User: The target is a bacterial pyridoxamine 5'-phosphate oxidase family protein.

Target sequence: MAAALEQKVVELLNDVNSVKVLATTDKEGNPHVTFKNSIRAREDGYIQYWELIETSGTNKNMVNSIWFHKQVAINVYADGVSYQIKGIPYKAIISGKEFEEAYKQVRERFEDGDLSTVWLIEPLQITEETFQKRKTQEEEQHPILKHLDRLLEKE

Starting minibinder: GKKLKIRRLRIKLVKEPGEPIVVSGVIEGDGEIVFAMGPIYTKEDVDEELIEDIKKAIEILEEFEDNPKVRELLEKLKEALEFLEELL

Predicted starting complex, target first:
């Protein structure tokens, strides 16, 4: 089930200073995590990143994931605000004008750079992972787990 | 004379699930991209535009058949084209 990216998440994804990581799994279900600085939100609602290394563990996992409909996850973080975006590989752009334009940009940014694939990811579920918000939610939803001194000091 | 720069042209046919069919590379003529393609991951990636792009690369490379390395690439590219056309 597709999820729409709220504007605040789009802005965070497209912030050049945000930290963006992609989590994938291999064929055995083992996790793999790496930074993907090219992750950004597109105007059409998909999330995009540039895969620069065809033989990378990330790319192998993306290929396995699109074949077998496996989810991937993105965390985006800046200035104490964090979101997890669960998604599914939607499309690999490997030719045509959009691929050529991305290739030119990679060539400009990296000496002897190369582009394997422009990956599109369909967002499925977005969760704010900001620590303070999660802490507040725990206290509201599970009050019996509050620290003992707080339970005893009411008054 | 025409100037042609071939940057990474790799052709490998792997016919196993989850493995790409590799027809990938970039050909530049006089500073412009005339062919650019990444690996083909699924049969859904193969359409008439992709096939036409490969045929165009073949036509371009045929002008340089004097080079033995180009001839080798051409044979592999033509084999890949036949395979990909069957997926259409």
């Amino acid at each position: 089930m597709a999820a729409a990216l709220e504007q605040k998440v789009v802005e965070l994804l497209n912030d050049v200073n945000s930290v963006k990581v992609l989590a994938t799994t291999d064929k055995e279900g083992n996790p793999h995590v790496t930074f993907k600085n090219s992750i950004r939100a597109r105007e059409d609602g998909y999330i995009q990143y540039w895969e620069l290394i065809e033989t990378s563990g990330t790319n192998k996992n993306m290929v396995n994931s699109i074949w077998f409909h496996k989810q991937v996850a993105i965390n985006v973080y800046a200035d104490g605000v964090s979101y997890q975006i669960k998604g599914i590989p939607y499309k690999a752009i490997i030719s045509g004008k959009e691929f050529e334009e991305a290739y030119k940009q990679v060539r400009e940014r990296f000496e002897d750079g190369d582009l394997s694939t422009v990956w599109l990811i369909e967002p499925l579920q977005i969760t704010e992972e900001t620590f303070q918000k999660r802490k507040t939610q725990e206290e509201e939803q599970h009050p019996i787990l509050k620290h003992l001194d707080r339970l005893l000091e009411k008054e | 004379g025409k100037k042609l720069k071939i940057r990474r042209l790799r052709i490998k046919l792997v016919k196993e699930p989850g493995e790409p069919i590799v027809v990938s590379g970039v050909i530049e003529g006089d500073g412009e991209i005339v062919f650019a393609m990444g690996p083909i991951y699924t049969k859904e990636d193969v359409d008439e535009e992709l096939i036409e792009d490969i045929k165009k690369a073949i036509e371009i490379l045929e002008e340089f058949e004097d080079n033995p390395k180009v001839r080798e690439l051409l044979e592999k590219l033509k084999e890949a084209l036949e395979f990909l056309e069957e997926l259409l």

All structures and binding changes here are computed predictions, not laboratory measurements.

The first trial is Met37→Gln, at a binder strand residue that rests against the target's Ser95. Is predicted binding diminished?

Reply: Yes, diminished. No reliable bound arrangement emerges, so the cause is unclear, though glutamine's polar amide may pack less well here than methionine.

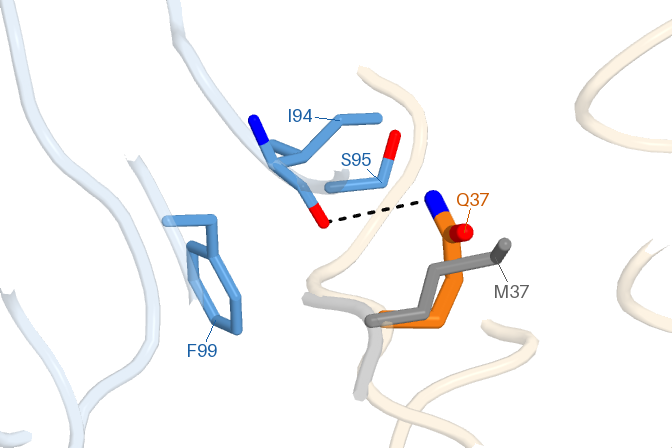
Binder mutation Met37→Gln near target Ile94, Ser95 and Phe99, with the old side chain gray, the new one orange and target residues blue. Here and below, any dashes link polar atoms that lie close in one sampled model; a bond that most other predictions lack is treated as absent in the text.

User: Would the starting design bind better or worse after Leu4→Ile and Met37→Ala? Leu4 has no steady target contact, while Met37 touches the target's Ser95.

Reply: Worse, the prediction suggests, and the binder's placement is uncertain. Alanine may be too short to preserve the Ser95 contact, but Leu4→Ile could also contribute.

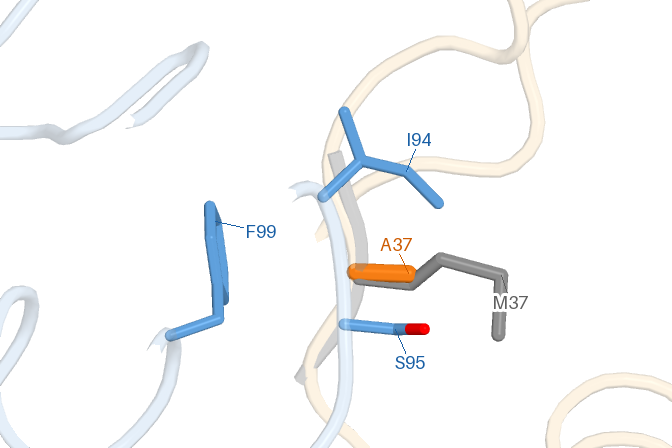
Met37→Ala near target Ile94, Ser95 and Phe99.

User: Next come Ile33→Tyr, Met37→Ala and Tyr41→Phe. Ile33 lies against target Glu100, Tyr103 and Lys104, and Met37 against Ser95. Tyr41, in a loop, hydrogen-bonds to target Asn59, Ser116 and Thr117 and contacts Val63, Ala92, Ile94 and Trp119. Is this an improvement over the running best?

Reply: No, it's a predicted step backward, with no dependable model of the complex. Phenylalanine lacks the hydroxyl for those hydrogen bonds, and tyrosine at 33 may crowd the target helix, but the effects cannot be separated.

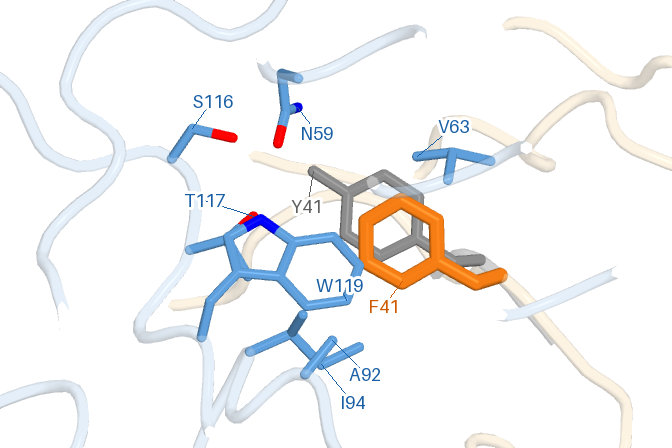
Tyr41→Phe among target Asn59, Val63, Ala92, Ile94, Ser116, Thr117 and Trp119.

User: Is binding preserved with Arg8→Met and Ile33→Leu? Arg8, on the first strand, forms a salt bridge with target Asp114, and Ile33 meets target Glu100, Tyr103 and Lys104.

Reply: No, predicted binding is reduced, and the docking is uncertain. Methionine cannot form a salt bridge, and leucine generally suits strands less well than isoleucine, so either could matter.

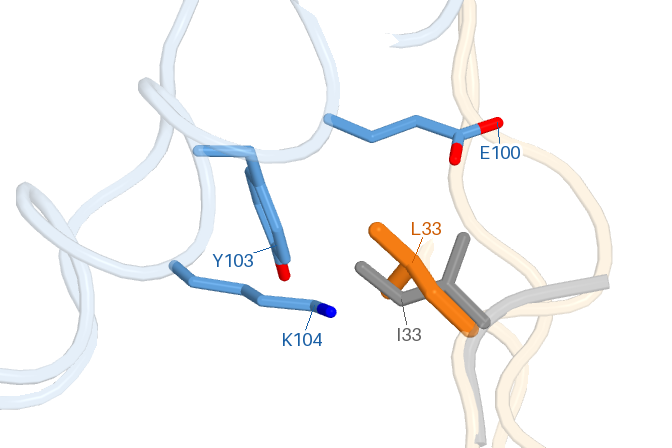
Ile33→Leu beside target Glu100, Tyr103 and Lys104.

User: Val22, on the binder's second strand, just grazes the target's Glu54. Is binding diminished in the Val22→Glu variant?

Reply: Yes, it is predicted to be diminished. The binder finds no convincing position, plausibly because the new negative charge repels Glu54.

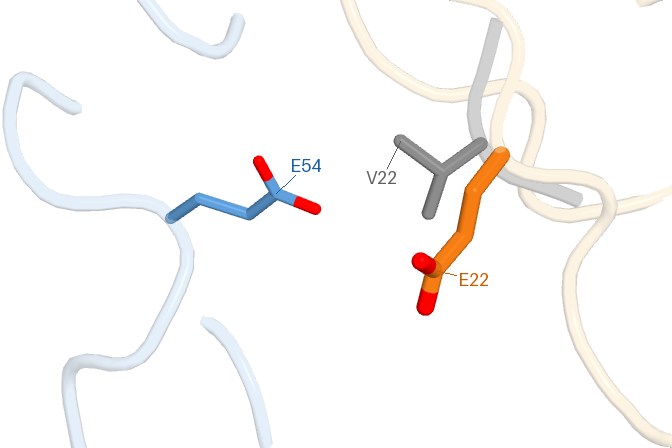
Val22→Glu near target Glu54.

User: Ala36, on the third strand, touches the target's Phe99. Would the binder bind better or worse after Ala36→Val?

Reply: Better, by prediction, and this becomes the running best. Valine keeps Phe99 and also reaches Glu100 and Tyr103. Its branched, nonpolar side chain probably fills space against this target helix while suiting the binder's strand.

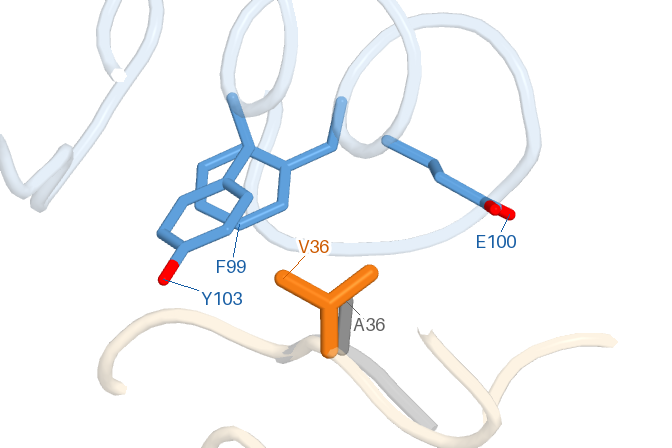
Ala36→Val against target Phe99, Glu100 and Tyr103.

User: The binder's loop residue Asp45 only brushes target Ala92. Is Asp45→Tyr an improvement over the running best?

Reply: No, it's computed to be a step backward. Tyrosine lies against Ala92 and hydrogen-bonds to its backbone, but binder Pro39 loses contact with target Ser116. The local gain may come at the cost of shifting the loop.

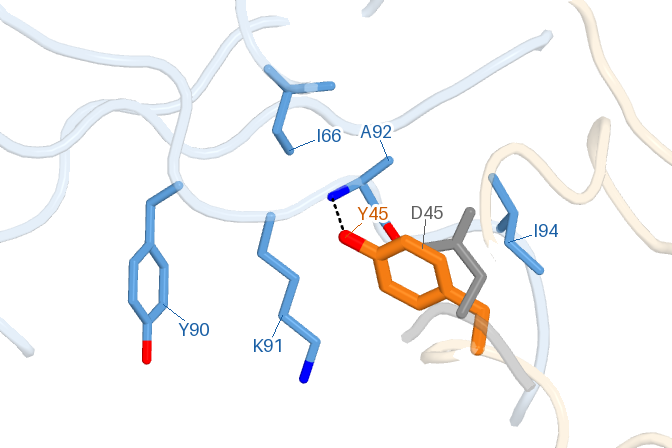
Asp45→Tyr near target Ile66, Tyr90, Lys91, Ala92 and Ile94.

User: Is binding preserved with Val26→Trp, Pro39→Lys and Leu50→Trp? Val26 contacts target Tyr103, Pro39 sits against target Glu54 and Ser116, and the helix residue Leu50 skims target Ile94 and Ser95.

Reply: No, predicted binding is greatly reduced, with no trustworthy bound structure. Two bulky tryptophans may not fit, and losing proline may loosen the loop, but no single mutation can be blamed.

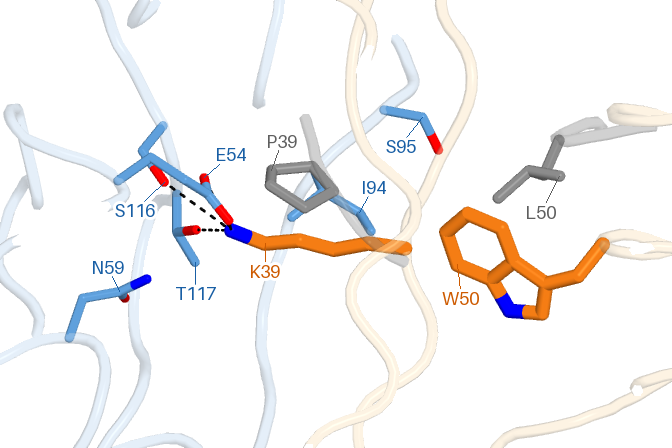
Pro39→Lys and Leu50→Trp near target Glu54, Asn59, Ile94, Ser95, Ser116 and Thr117.

User: Is binding diminished with Tyr41→Met and Leu50→Met? Tyr41 hydrogen-bonds to target Asn59, Ser116 and Thr117 amid nonpolar contacts, while Leu50 lightly touches target Ile94 and Ser95.

Reply: No; it is predicted to be enhanced, and both mutations are carried forward. Met41 gives up those hydrogen bonds and Ile94 but keeps Val63, Ala92 and Trp119. Met50 stays peripheral, and binder Ser24 gains a hydrogen bond to target Glu54. Flexible methionine may settle more comfortably into the nonpolar patch, though neither mutation is tested alone.

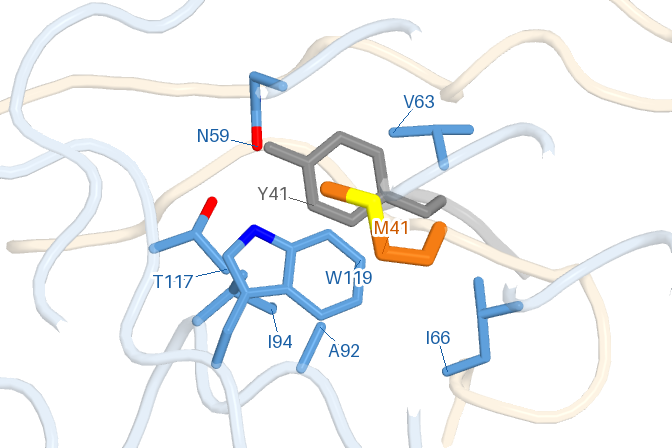
Tyr41→Met among target Asn59, Val63, Ile66, Ala92, Ile94, Thr117 and Trp119.

User: Would binding be better or worse after Pro17→Asn and Met41→Tyr? Pro17, in a loop, leans on target Trp67, and Met41 contacts target Val63, Ala92 and Trp119.

Reply: Much worse, as modelled. Tyr41 recovers its hydrogen bonds, but Asn17 makes no lasting contact. Binder Met37 gains target Ile94, while Ser24 loses its bond to Glu54 and Arg8 its packing on Asp114. Removing proline from the aromatic Trp67 may be costly, although the returning tyrosine could share the blame.

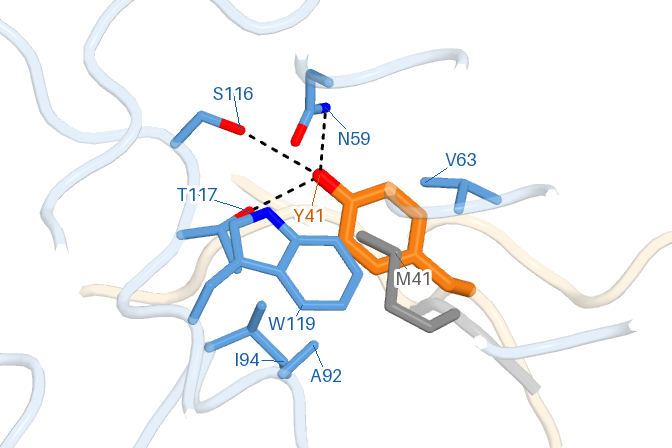
Met41→Tyr among target Asn59, Val63, Ala92, Ile94, Ser116, Thr117 and Trp119.

User: Are Arg8→Asn and Glu49→Ile together an improvement over the running best? Arg8 pairs with target Asp114 and hydrogen-bonds to the backbone of target Leu115, while Glu49 hardly touches target Gly96.

Reply: No, the prediction is a step backward. Asn8 manages only a hydrogen bond to Asp114, and Ile49 has no steady contact. Binder Arg7 gains a bond to the target's Gly113 backbone, but binder Lys5 approaches the similarly charged target Arg107. Short, neutral asparagine probably replaces arginine poorly.

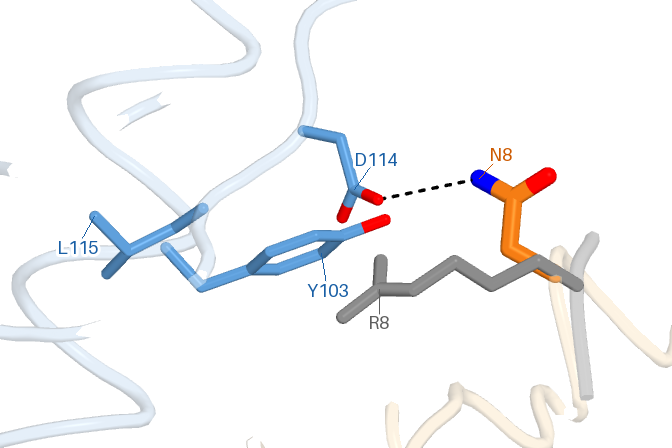
Arg8→Asn near target Tyr103, Asp114 and Leu115.

User: Gly18, in a binder loop, makes glancing contact with target Val63, Trp67 and Phe68. Is binding preserved in the Gly18→Trp variant?

Reply: No, it falls sharply in the prediction. Tryptophan does lie against Trp67 and Phe68, while binder Arg8 loses packing on target Asp114. These contacts hardly explain so large a drop; the loop may need glycine's small size or backbone freedom.

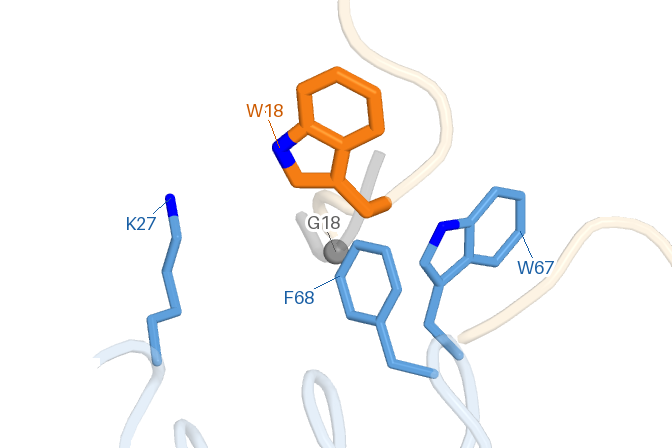
Gly18→Trp near target Lys27, Trp67 and Phe68.

User: Is binding diminished with Arg8→Tyr and Glu28→Arg? Arg8 engages target Asp114 and Leu115, and the strand residue Glu28 forms a salt bridge with target Arg107.

Reply: Yes, the model has it diminished. Tyr8 scarcely reaches Asp114, and Arg28 puts positive charge beside Arg107. Binder Ser24 also loses its bond to target Glu54, though Arg7 gains one to the target's Asp112 backbone. Losing both salt bridges is the likely cost.

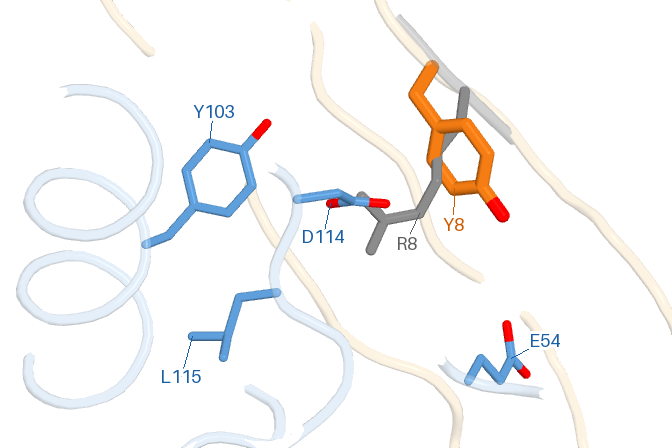
Arg8→Tyr near target Glu54, Tyr103, Asp114 and Leu115.

User: Would binding be better or worse after Met37→Gln, Asp45→Tyr and Ile54→Val? Met37 touches target Ser95, while binder Asp45 and Ile54 have no steady target contact in the running best.

Reply: Better, according to the prediction, so all three are kept. Gln37 retains Ser95, Tyr45 contacts Ala92 and hydrogen-bonds to its backbone, and Val54 remains off the interface. Binder Arg8 loses packing on Asp114 but gains a salt bridge to target Glu54; binder Pro17 reaches target Phe68, and Pro20 reaches Val63. Gln37 and Tyr45 each fared worse alone in earlier designs, so their effects seem to depend on the surrounding sequence.

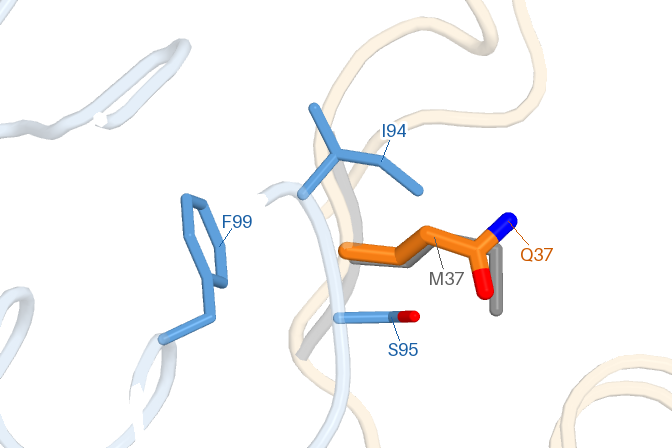
Met37→Gln near target Ile94, Ser95 and Phe99.

User: Neither the binder's loop residue Lys15 nor its strand residue Gly29 steadily touches the target. Is Lys15→Glu with Gly29→Ile an improvement over the running best?

Reply: Yes, a predicted improvement, and both are kept. Neither new residue makes a steady target contact, so the interface offers no explanation. Isoleucine might stabilize the strand better than glycine.

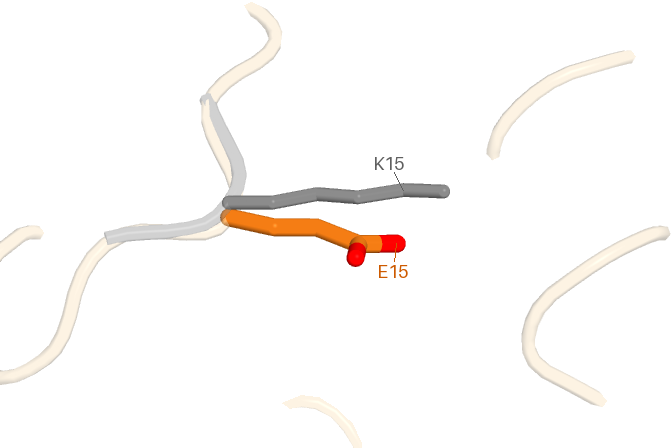
Lys15→Glu, with no target residue close enough to be drawn.

User: Which design is best overall?

Reply: This latest one, with a confidently modelled interface and far better predicted binding than the start. It carries Lys15→Glu, Gly29→Ile, Ala36→Val, Met37→Gln, Tyr41→Met, Asp45→Tyr, Leu50→Met and Ile54→Val.

Final sequence: GKKLKIRRLRIKLVEEPGEPIVVSGVIEIDGEIVFVQGPIMTKEYVDEEMIEDVKKAIEILEEFEDNPKVRELLEKLKEALEFLEELL

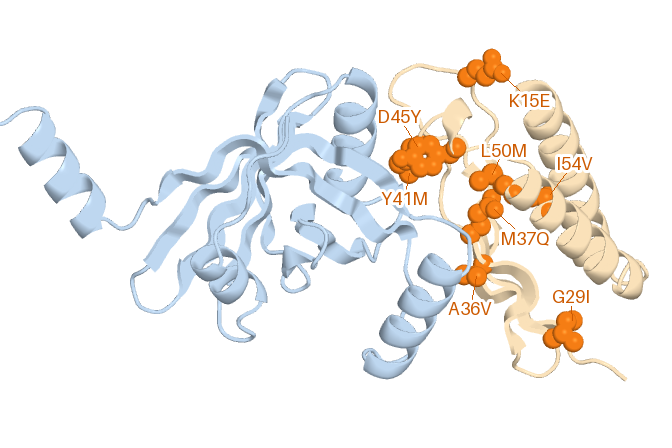
The final complex, with the target pale blue, the binder pale orange and side chains that differ from the start as orange spheres.

User: What does this target want from a binder?

Reply: The predictions favor compact nonpolar side chains, binder Val26, Ile33 and Val36, against the target helix bearing Phe99, Glu100, Tyr103 and Lys104. Valine at 36 is the only gain traced to a single mutation.

In the binder's loops, they favor flexible, nonpolar Met41 against target Val63, Ala92 and Trp119, Pro17 against Trp67 and Phe68, and a small Gly18. Binder Gly38 makes a backbone hydrogen bond with target Ile94, and Pro39 rests on Glu54. Gln37 and Tyr45 appear useful only in a suitable context.

They also favor complementary charges: binder Arg7 with target Asp112, Arg8 with Asp114 and Glu54, Arg10 with Glu54, Glu19 with Lys27, and Glu28 with Arg107.

They argue against an acid at binder position 22 and tryptophan at 18. Less certainly, since these came with other mutations, they disfavor replacing Arg8, Pro17 or Ile33, reversing the charge at 28, and adding bulk at 26 or 50.